How can a binder grip a site where hydrophobic side chains lie among acidic and basic ones? It must cover nonpolar surface while leaving charges with a partner or access to water. Here a nanobody (VHH) meets that problem on the helices and loop of a DUF3263 domain-containing protein from unclassified Nocardioides. Every structure and binding effect described is computed rather than measured.

Target sequence: MDTQLAPGISDEQRAMLELEGTRFKFAGRKDTVIREMFGLSPAQFAQKINWLLDQPDALRWDPVLVNRLRRLRDARAAGRRGSTWPGRR

Starting nanobody: QVQLQESGGGLVQAGGSLRLSCAASGYTSGIKFIGWYRQAPGKEREFVAAIFKTGVTNYADSVKGRFTISRDNAKNTVYLQMNSLKPEDTAVYYCAAYSSDSPDGYYWGQGTQVTVSS

In silico complex, binder last:
Amino acid sequence: MDTQLAPGISDEQRAMLELEGTRFKFAGRKDTVIREMFGLSPAQFAQKINWLLDQPDALRWDPVLVNRLRRLRDARAAGRRGSTWPGRR
Amino acid sequence: QVQLQESGGGLVQAGGSLRLSCAASGYTSGIKFIGWYRQAPGKEREFVAAIFKTGVTNYADSVKGRFTISRDNAKNTVYLQMNSLKPEDTAVYYCAAYSSDSPDGYYWGQGTQVTVSS
């Protein structure tokens, strides 16, 4: 048995998940907060969140938050499959 | 609906320490996170540190390891312990609370001046 445990998610990763779980009325405000707090573009932040949501350590840390965010991600993915090309709008 | 009062600013020599306080009053149950921002003359306001309702914290790279944000829930007060201060830390420090009840999302304090001399 490997006696060395993998580290949990970092404080910064926890803060990213907390911010993702926070409702913003305006997308521009969220993007500004992301850049200020993490130094990330919205696309970089989205990539990190998507990866984090699949980590067992994230689920272990806050299963209610992570399960809610997973459901939102899955709903967005289902909507994108139903809207296959922007010109069809 | 939320009032924020900063205190603890002042003049300190480089290498010194200060502790800022941000006392929240009013309808505080809707606050999701409280942060510290700072603005030096002629510069844009920049993020310093934040603490979420859950106790999760985050720091700007420029202050990591020197500043510590903490919360006393009984007093509805957030603290910023600033150690190893540098002249470049000189700024007006603002407390800001993100709340779902605010039309803009944020409530801001009036600011407290921190001046770090060499």

Numbering runs sequentially along each chain, not by an antibody scheme. Each step makes one swap in the parent sequence, the best nanobody so far.

## Step 1

What does reversing a CDR3 charge with D101→R do?

Prediction: The variant scores above the parent sequence, and R101 is carried forward. Neither residue makes lasting contact with the target, so the contacts do not explain the gain.

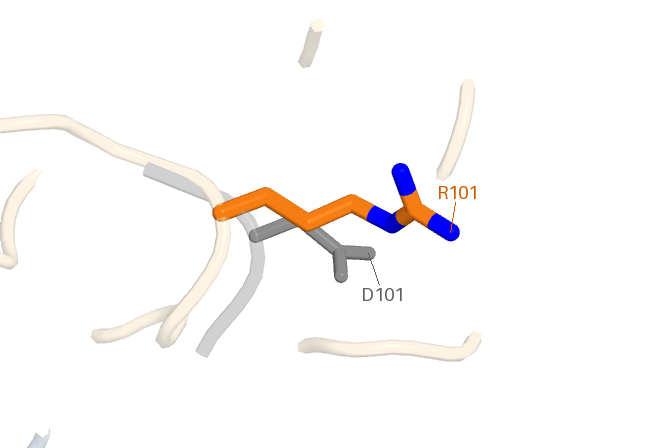
D101→R is overlaid on the new pose with no target residue nearby; in close-ups, old side chains are gray, new ones orange and target residues blue. Dashes in these pictures mark polar contacts in a single prediction; only those that persist from model to model count as bonds in the text.

## Step 2

How does F52→L in CDR2 fare?

Prediction: It is a far poorer predicted binder. F52 rests against target A15, E18 and L19, whereas the leucine variant cannot be placed reliably. This helical surface may need the broad ring.

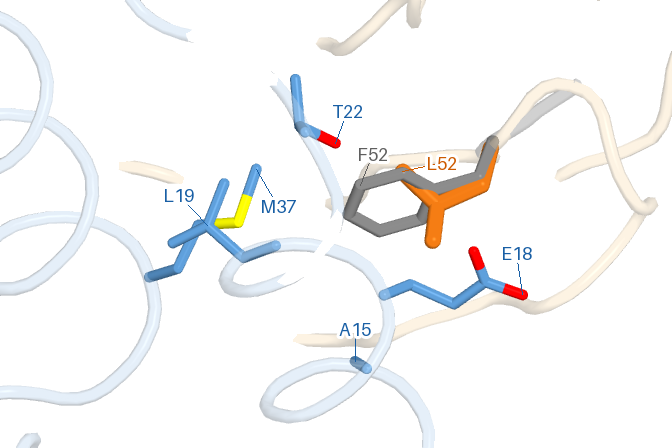
F52→L is laid onto the parent's pose beside target A15, E18, L19, T22 and M37.

## Step 3

What follows from D104→E, a longer acid in CDR3?

Prediction: It scores about level with the parent sequence and is not kept. The backbone hydrogen bond from D104 to target R29 disappears. Perhaps in compensation, binder F33 reaches target F24, and binder N58 hydrogen-bonds to the backbone of target M37.

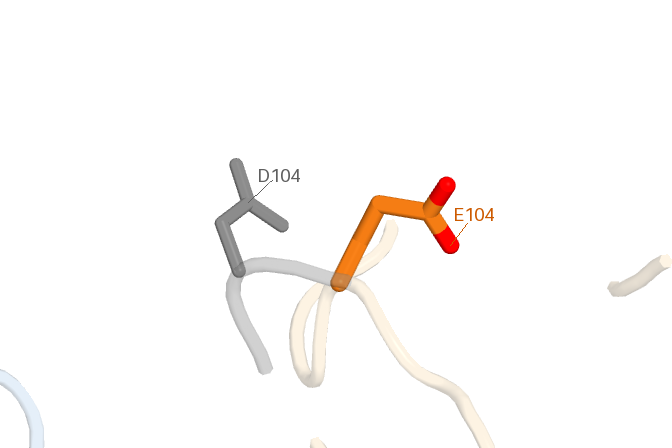
D104→E is overlaid on the new pose, with no target residue close enough to draw.

## Step 4

How does the complex respond to G105→R in CDR3?

Prediction: The swap is predicted to destabilize it. Both residues only graze target R29, and binder D104 gains contact with target K25. Repulsion between the arginines or lost glycine flexibility could be responsible, but the contacts do not settle it.

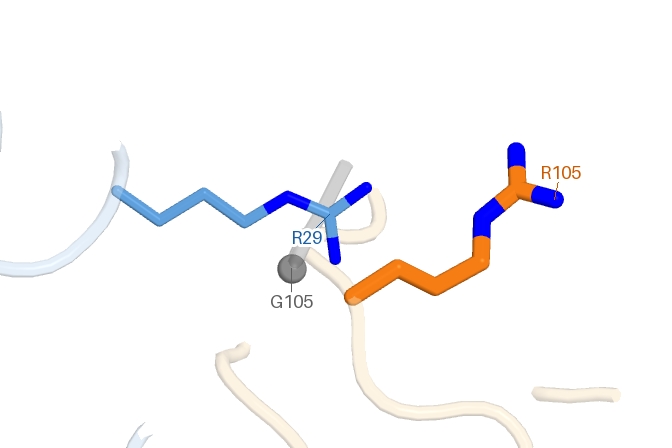
G105→R is shown beside target R29.

## Step 5

What happens when F52→G removes this CDR2 side chain?

Prediction: The design scores far below the parent sequence. Glycine loses the packing against target A15, E18 and L19, and the nanobody shifts, separating binder K32, F33 and F47 from target T22, L19 and M37, respectively. Together with the leucine result, this suggests that the ring anchors the pose.

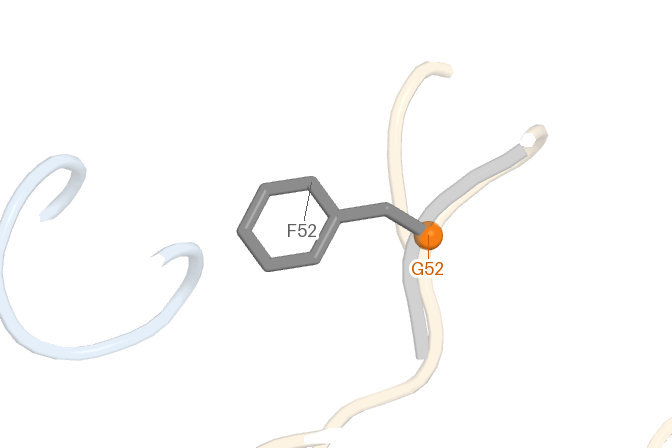
F52→G is overlaid on the new pose, with no target residue nearby.

## Step 6

Where does V56→I in CDR2 place the design?

Prediction: It scores below the parent sequence. Valine sits against target R14, A15, E18 and W61; isoleucine loses A15, although binder F33 picks up target V33. The extra carbon seems to fit poorly.

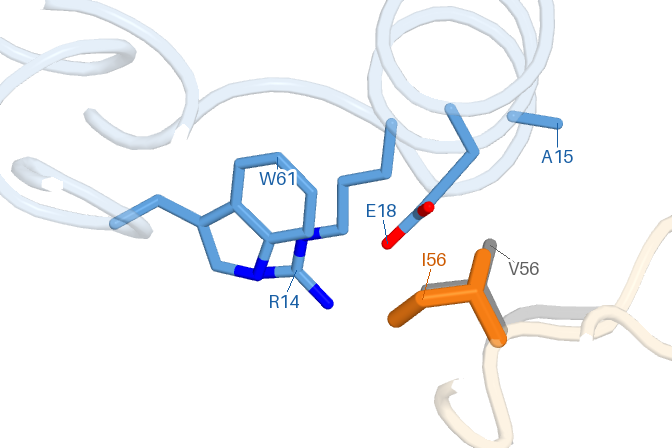
V56→I appears among target R14, A15, E18 and W61.

## Step 7

What about the smaller side chain of V56→A?

Prediction: This variant is a poorer predicted binder. Alanine retains target R14 and A15 but no longer reaches E18 or W61. With both larger and smaller replacements falling short, valine appears to match the available space.

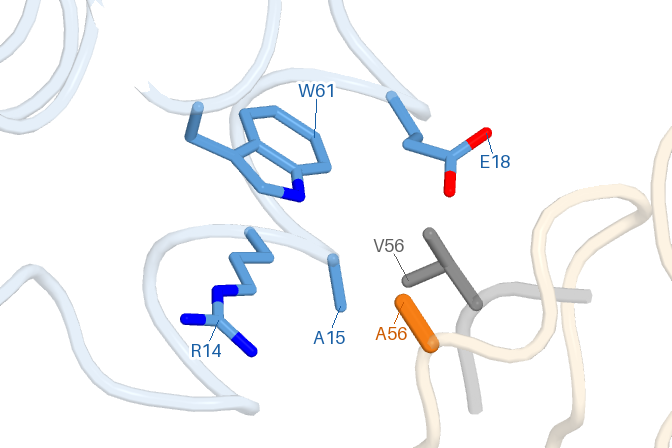
V56→A is drawn with target R14, A15, E18 and W61.

## Step 8

What is the effect of F33→G in CDR1?

Prediction: The swap is predicted to destabilize the complex severely. F33 lies against target L19 and M37, and without it no dependable binding arrangement emerges. Covering these nonpolar side chains is probably central to the interface.

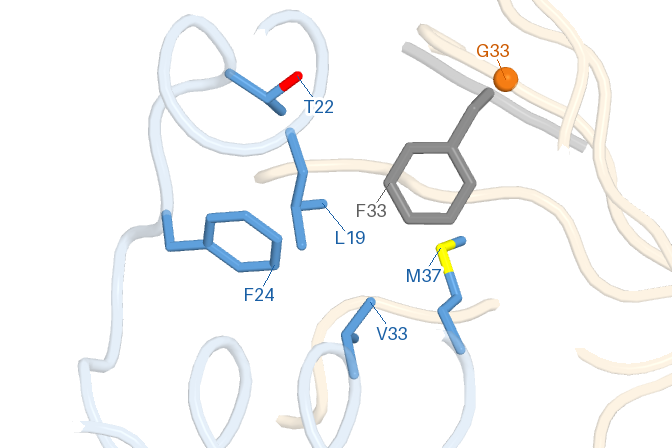
F33→G is laid onto the parent's pose among target L19, T22, F24, V33 and M37.

## Step 9

How does N58→S in CDR2 compare?

Prediction: Modelled binding is essentially unchanged, and N58 stays. Asparagine contacts target A15, while serine only brushes A15, M37 and F38. The amide apparently contributes little.

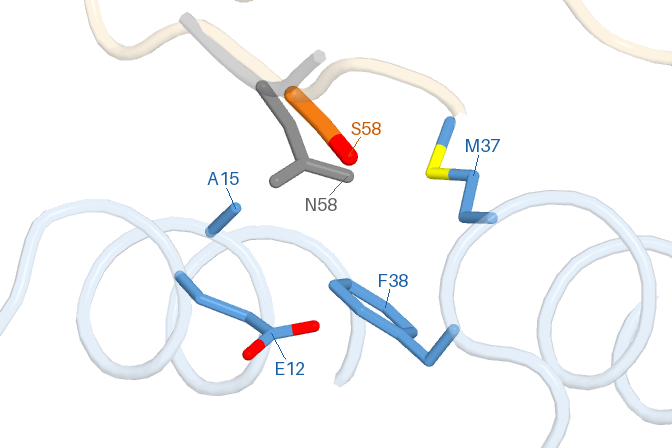
N58→S is shown near target E12, A15, M37 and F38.

## Step 10

What comes of Y106→K in CDR3?

Prediction: The lysine variant scores below the parent sequence. It trades tyrosine's packing against target R29 and V33 for a salt bridge with target E36. Pairing charges costs some of their hydration, so the bridge may not repay the lost packing.

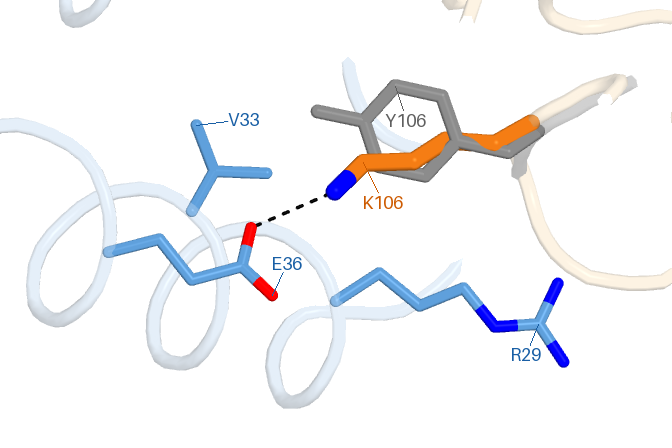
Y106→K appears with target R29, V33 and E36.

## Step 11

How does a larger CDR3 aromatic, Y98→W, fare?

Prediction: It makes a much poorer predicted binder. Tyrosine contacts target T22 and F24 and hydrogen-bonds to the R23 backbone. Tryptophan loses that bond and meets target L19, F24, V33 and M37 in a shifted pose, where binder K32, F33 and F47 each lose a contact. Its bulk may displace the surrounding interface.

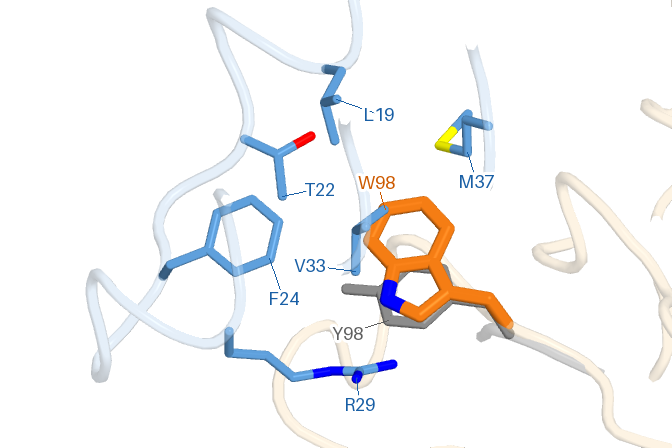
Y98→W is overlaid on the new pose with target L19, T22, F24, R29, V33 and M37.

## Step 12

What does a different CDR1 ring, F33→H, do?

Prediction: It scores far below the parent sequence. Histidine keeps target M37 but loses L19. Taken with the glycine result, this points to a need for a large, nonpolar side chain.

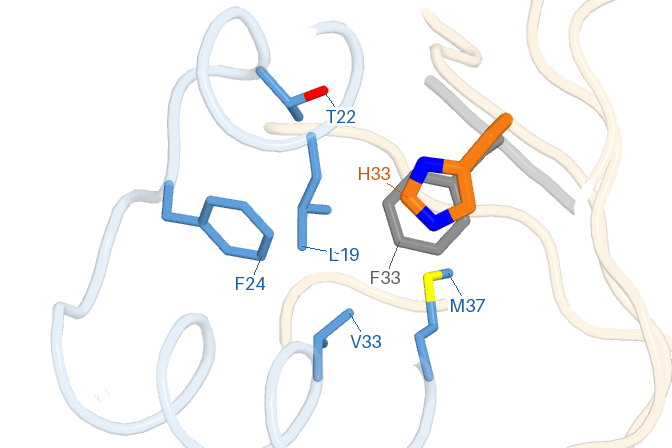
F33→H is drawn among target L19, T22, F24, V33 and M37.

## Step 13

What happens with S100→D in CDR3?

Prediction: The swap is predicted to stabilize the complex and joins R101 in the parent sequence. Serine scarcely reaches target K25, whereas aspartate lies against it and hydrogen-bonds to its backbone. An acid plausibly suits this basic loop, and the gain comes despite binder Y98 losing target T22 and R23.

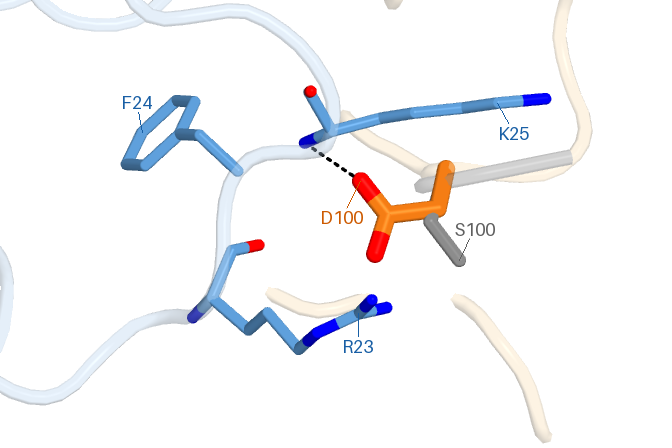
S100→D is shown beside target R23, F24 and K25.

## Step 14

What does N58→A in CDR2 change?

Prediction: The variant roughly ties with the parent sequence and is not adopted. Asparagine now contacts target A15 and F38, while alanine just skims A15, and other contacts rearrange. As with serine, a smaller residue seems tolerated.

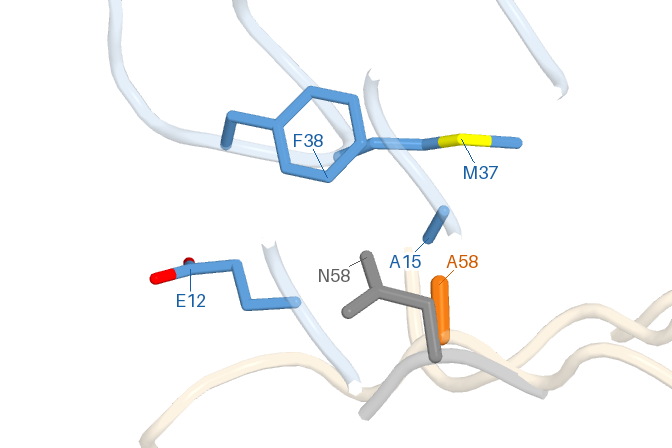
N58→A appears near target E12, A15, M37 and F38.

## Step 15

How does Y106→V in CDR3 compare?

Prediction: It is a better predicted binder and becomes the parent sequence. By now tyrosine only grazes target V33 and E36; valine settles against target R29, while binder F33 gains target L19 and F24. A compact, uncharged residue may allow a closer fit than either tyrosine or lysine.

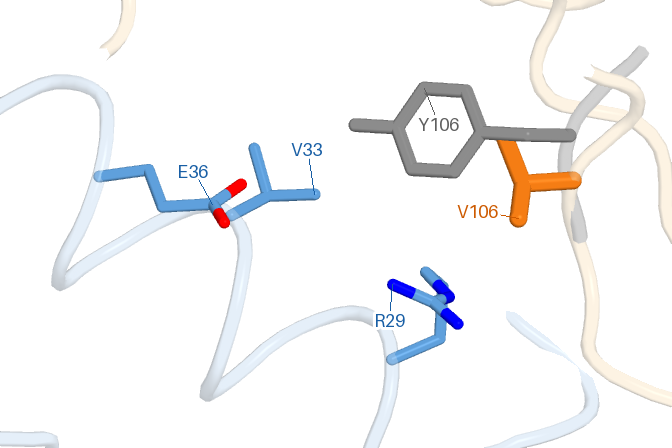
Y106→V is drawn with target R29, V33 and E36.

## Step 16

What results from I34→T in CDR1?

Prediction: Computed binding stays about the same, and I34 remains. Neither residue engages the target consistently, which probably explains the indifference.

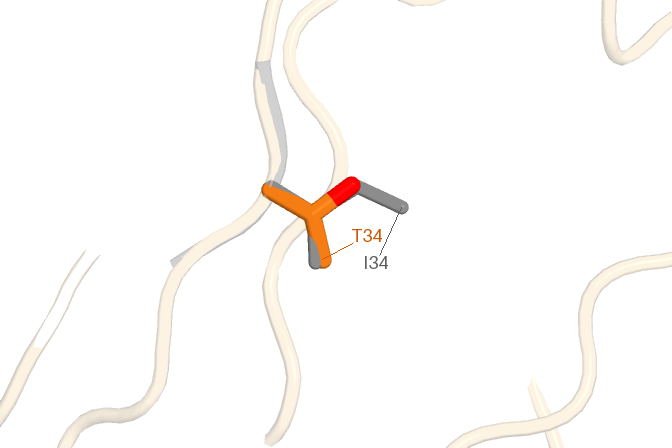
I34→T is overlaid on the new pose, with no target residue close enough to draw.

## What this target wants

The best design carries S100→D/D101→R/Y106→V and scores far above the start, with a confidently modelled interface.

Final sequence: QVQLQESGGGLVQAGGSLRLSCAASGYTSGIKFIGWYRQAPGKEREFVAAIFKTGVTNYADSVKGRFTISRDNAKNTVYLQMNSLKPEDTAVYYCAAYSDRSPDGVYWGQGTQVTVSS

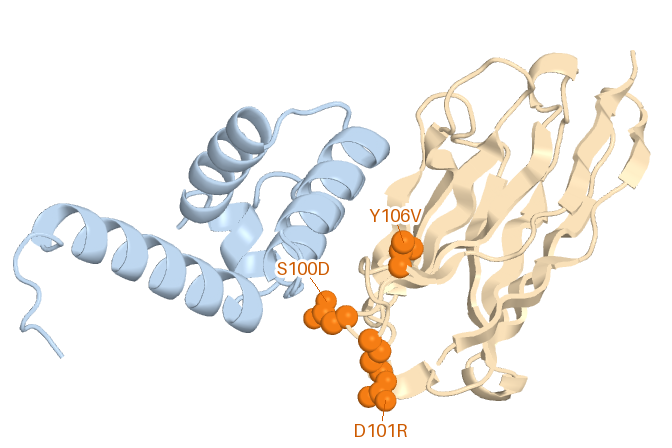
The final complex shows the target in pale blue, the binder in pale orange and the changed side chains as orange spheres.

The predictions favor two binder phenylalanines at the core: F33 over target L19, T22, F24, V33 and M37, and F52 against target A15, E18 and L19. Valine fits best of those tried at binder position 56, and tyrosine is preferred to tryptophan at 98. CDR3 also benefits from aspartate at 100 beside target K25, compact valine at 106 beside target R29 and, for unclear reasons, arginine at 101.

Polar contacts complete the modelled interface: binder T54 pairs with target E18, binder Y37 and R45 with target E36, and binder D104 with target R29. Binder positions 34, 58 and 104 tolerate the swaps tried. The predictions argue against shrinking either core phenylalanine, putting a polar ring at 33, enlarging 56 or 98, or placing long, positive side chains at 105 or 106.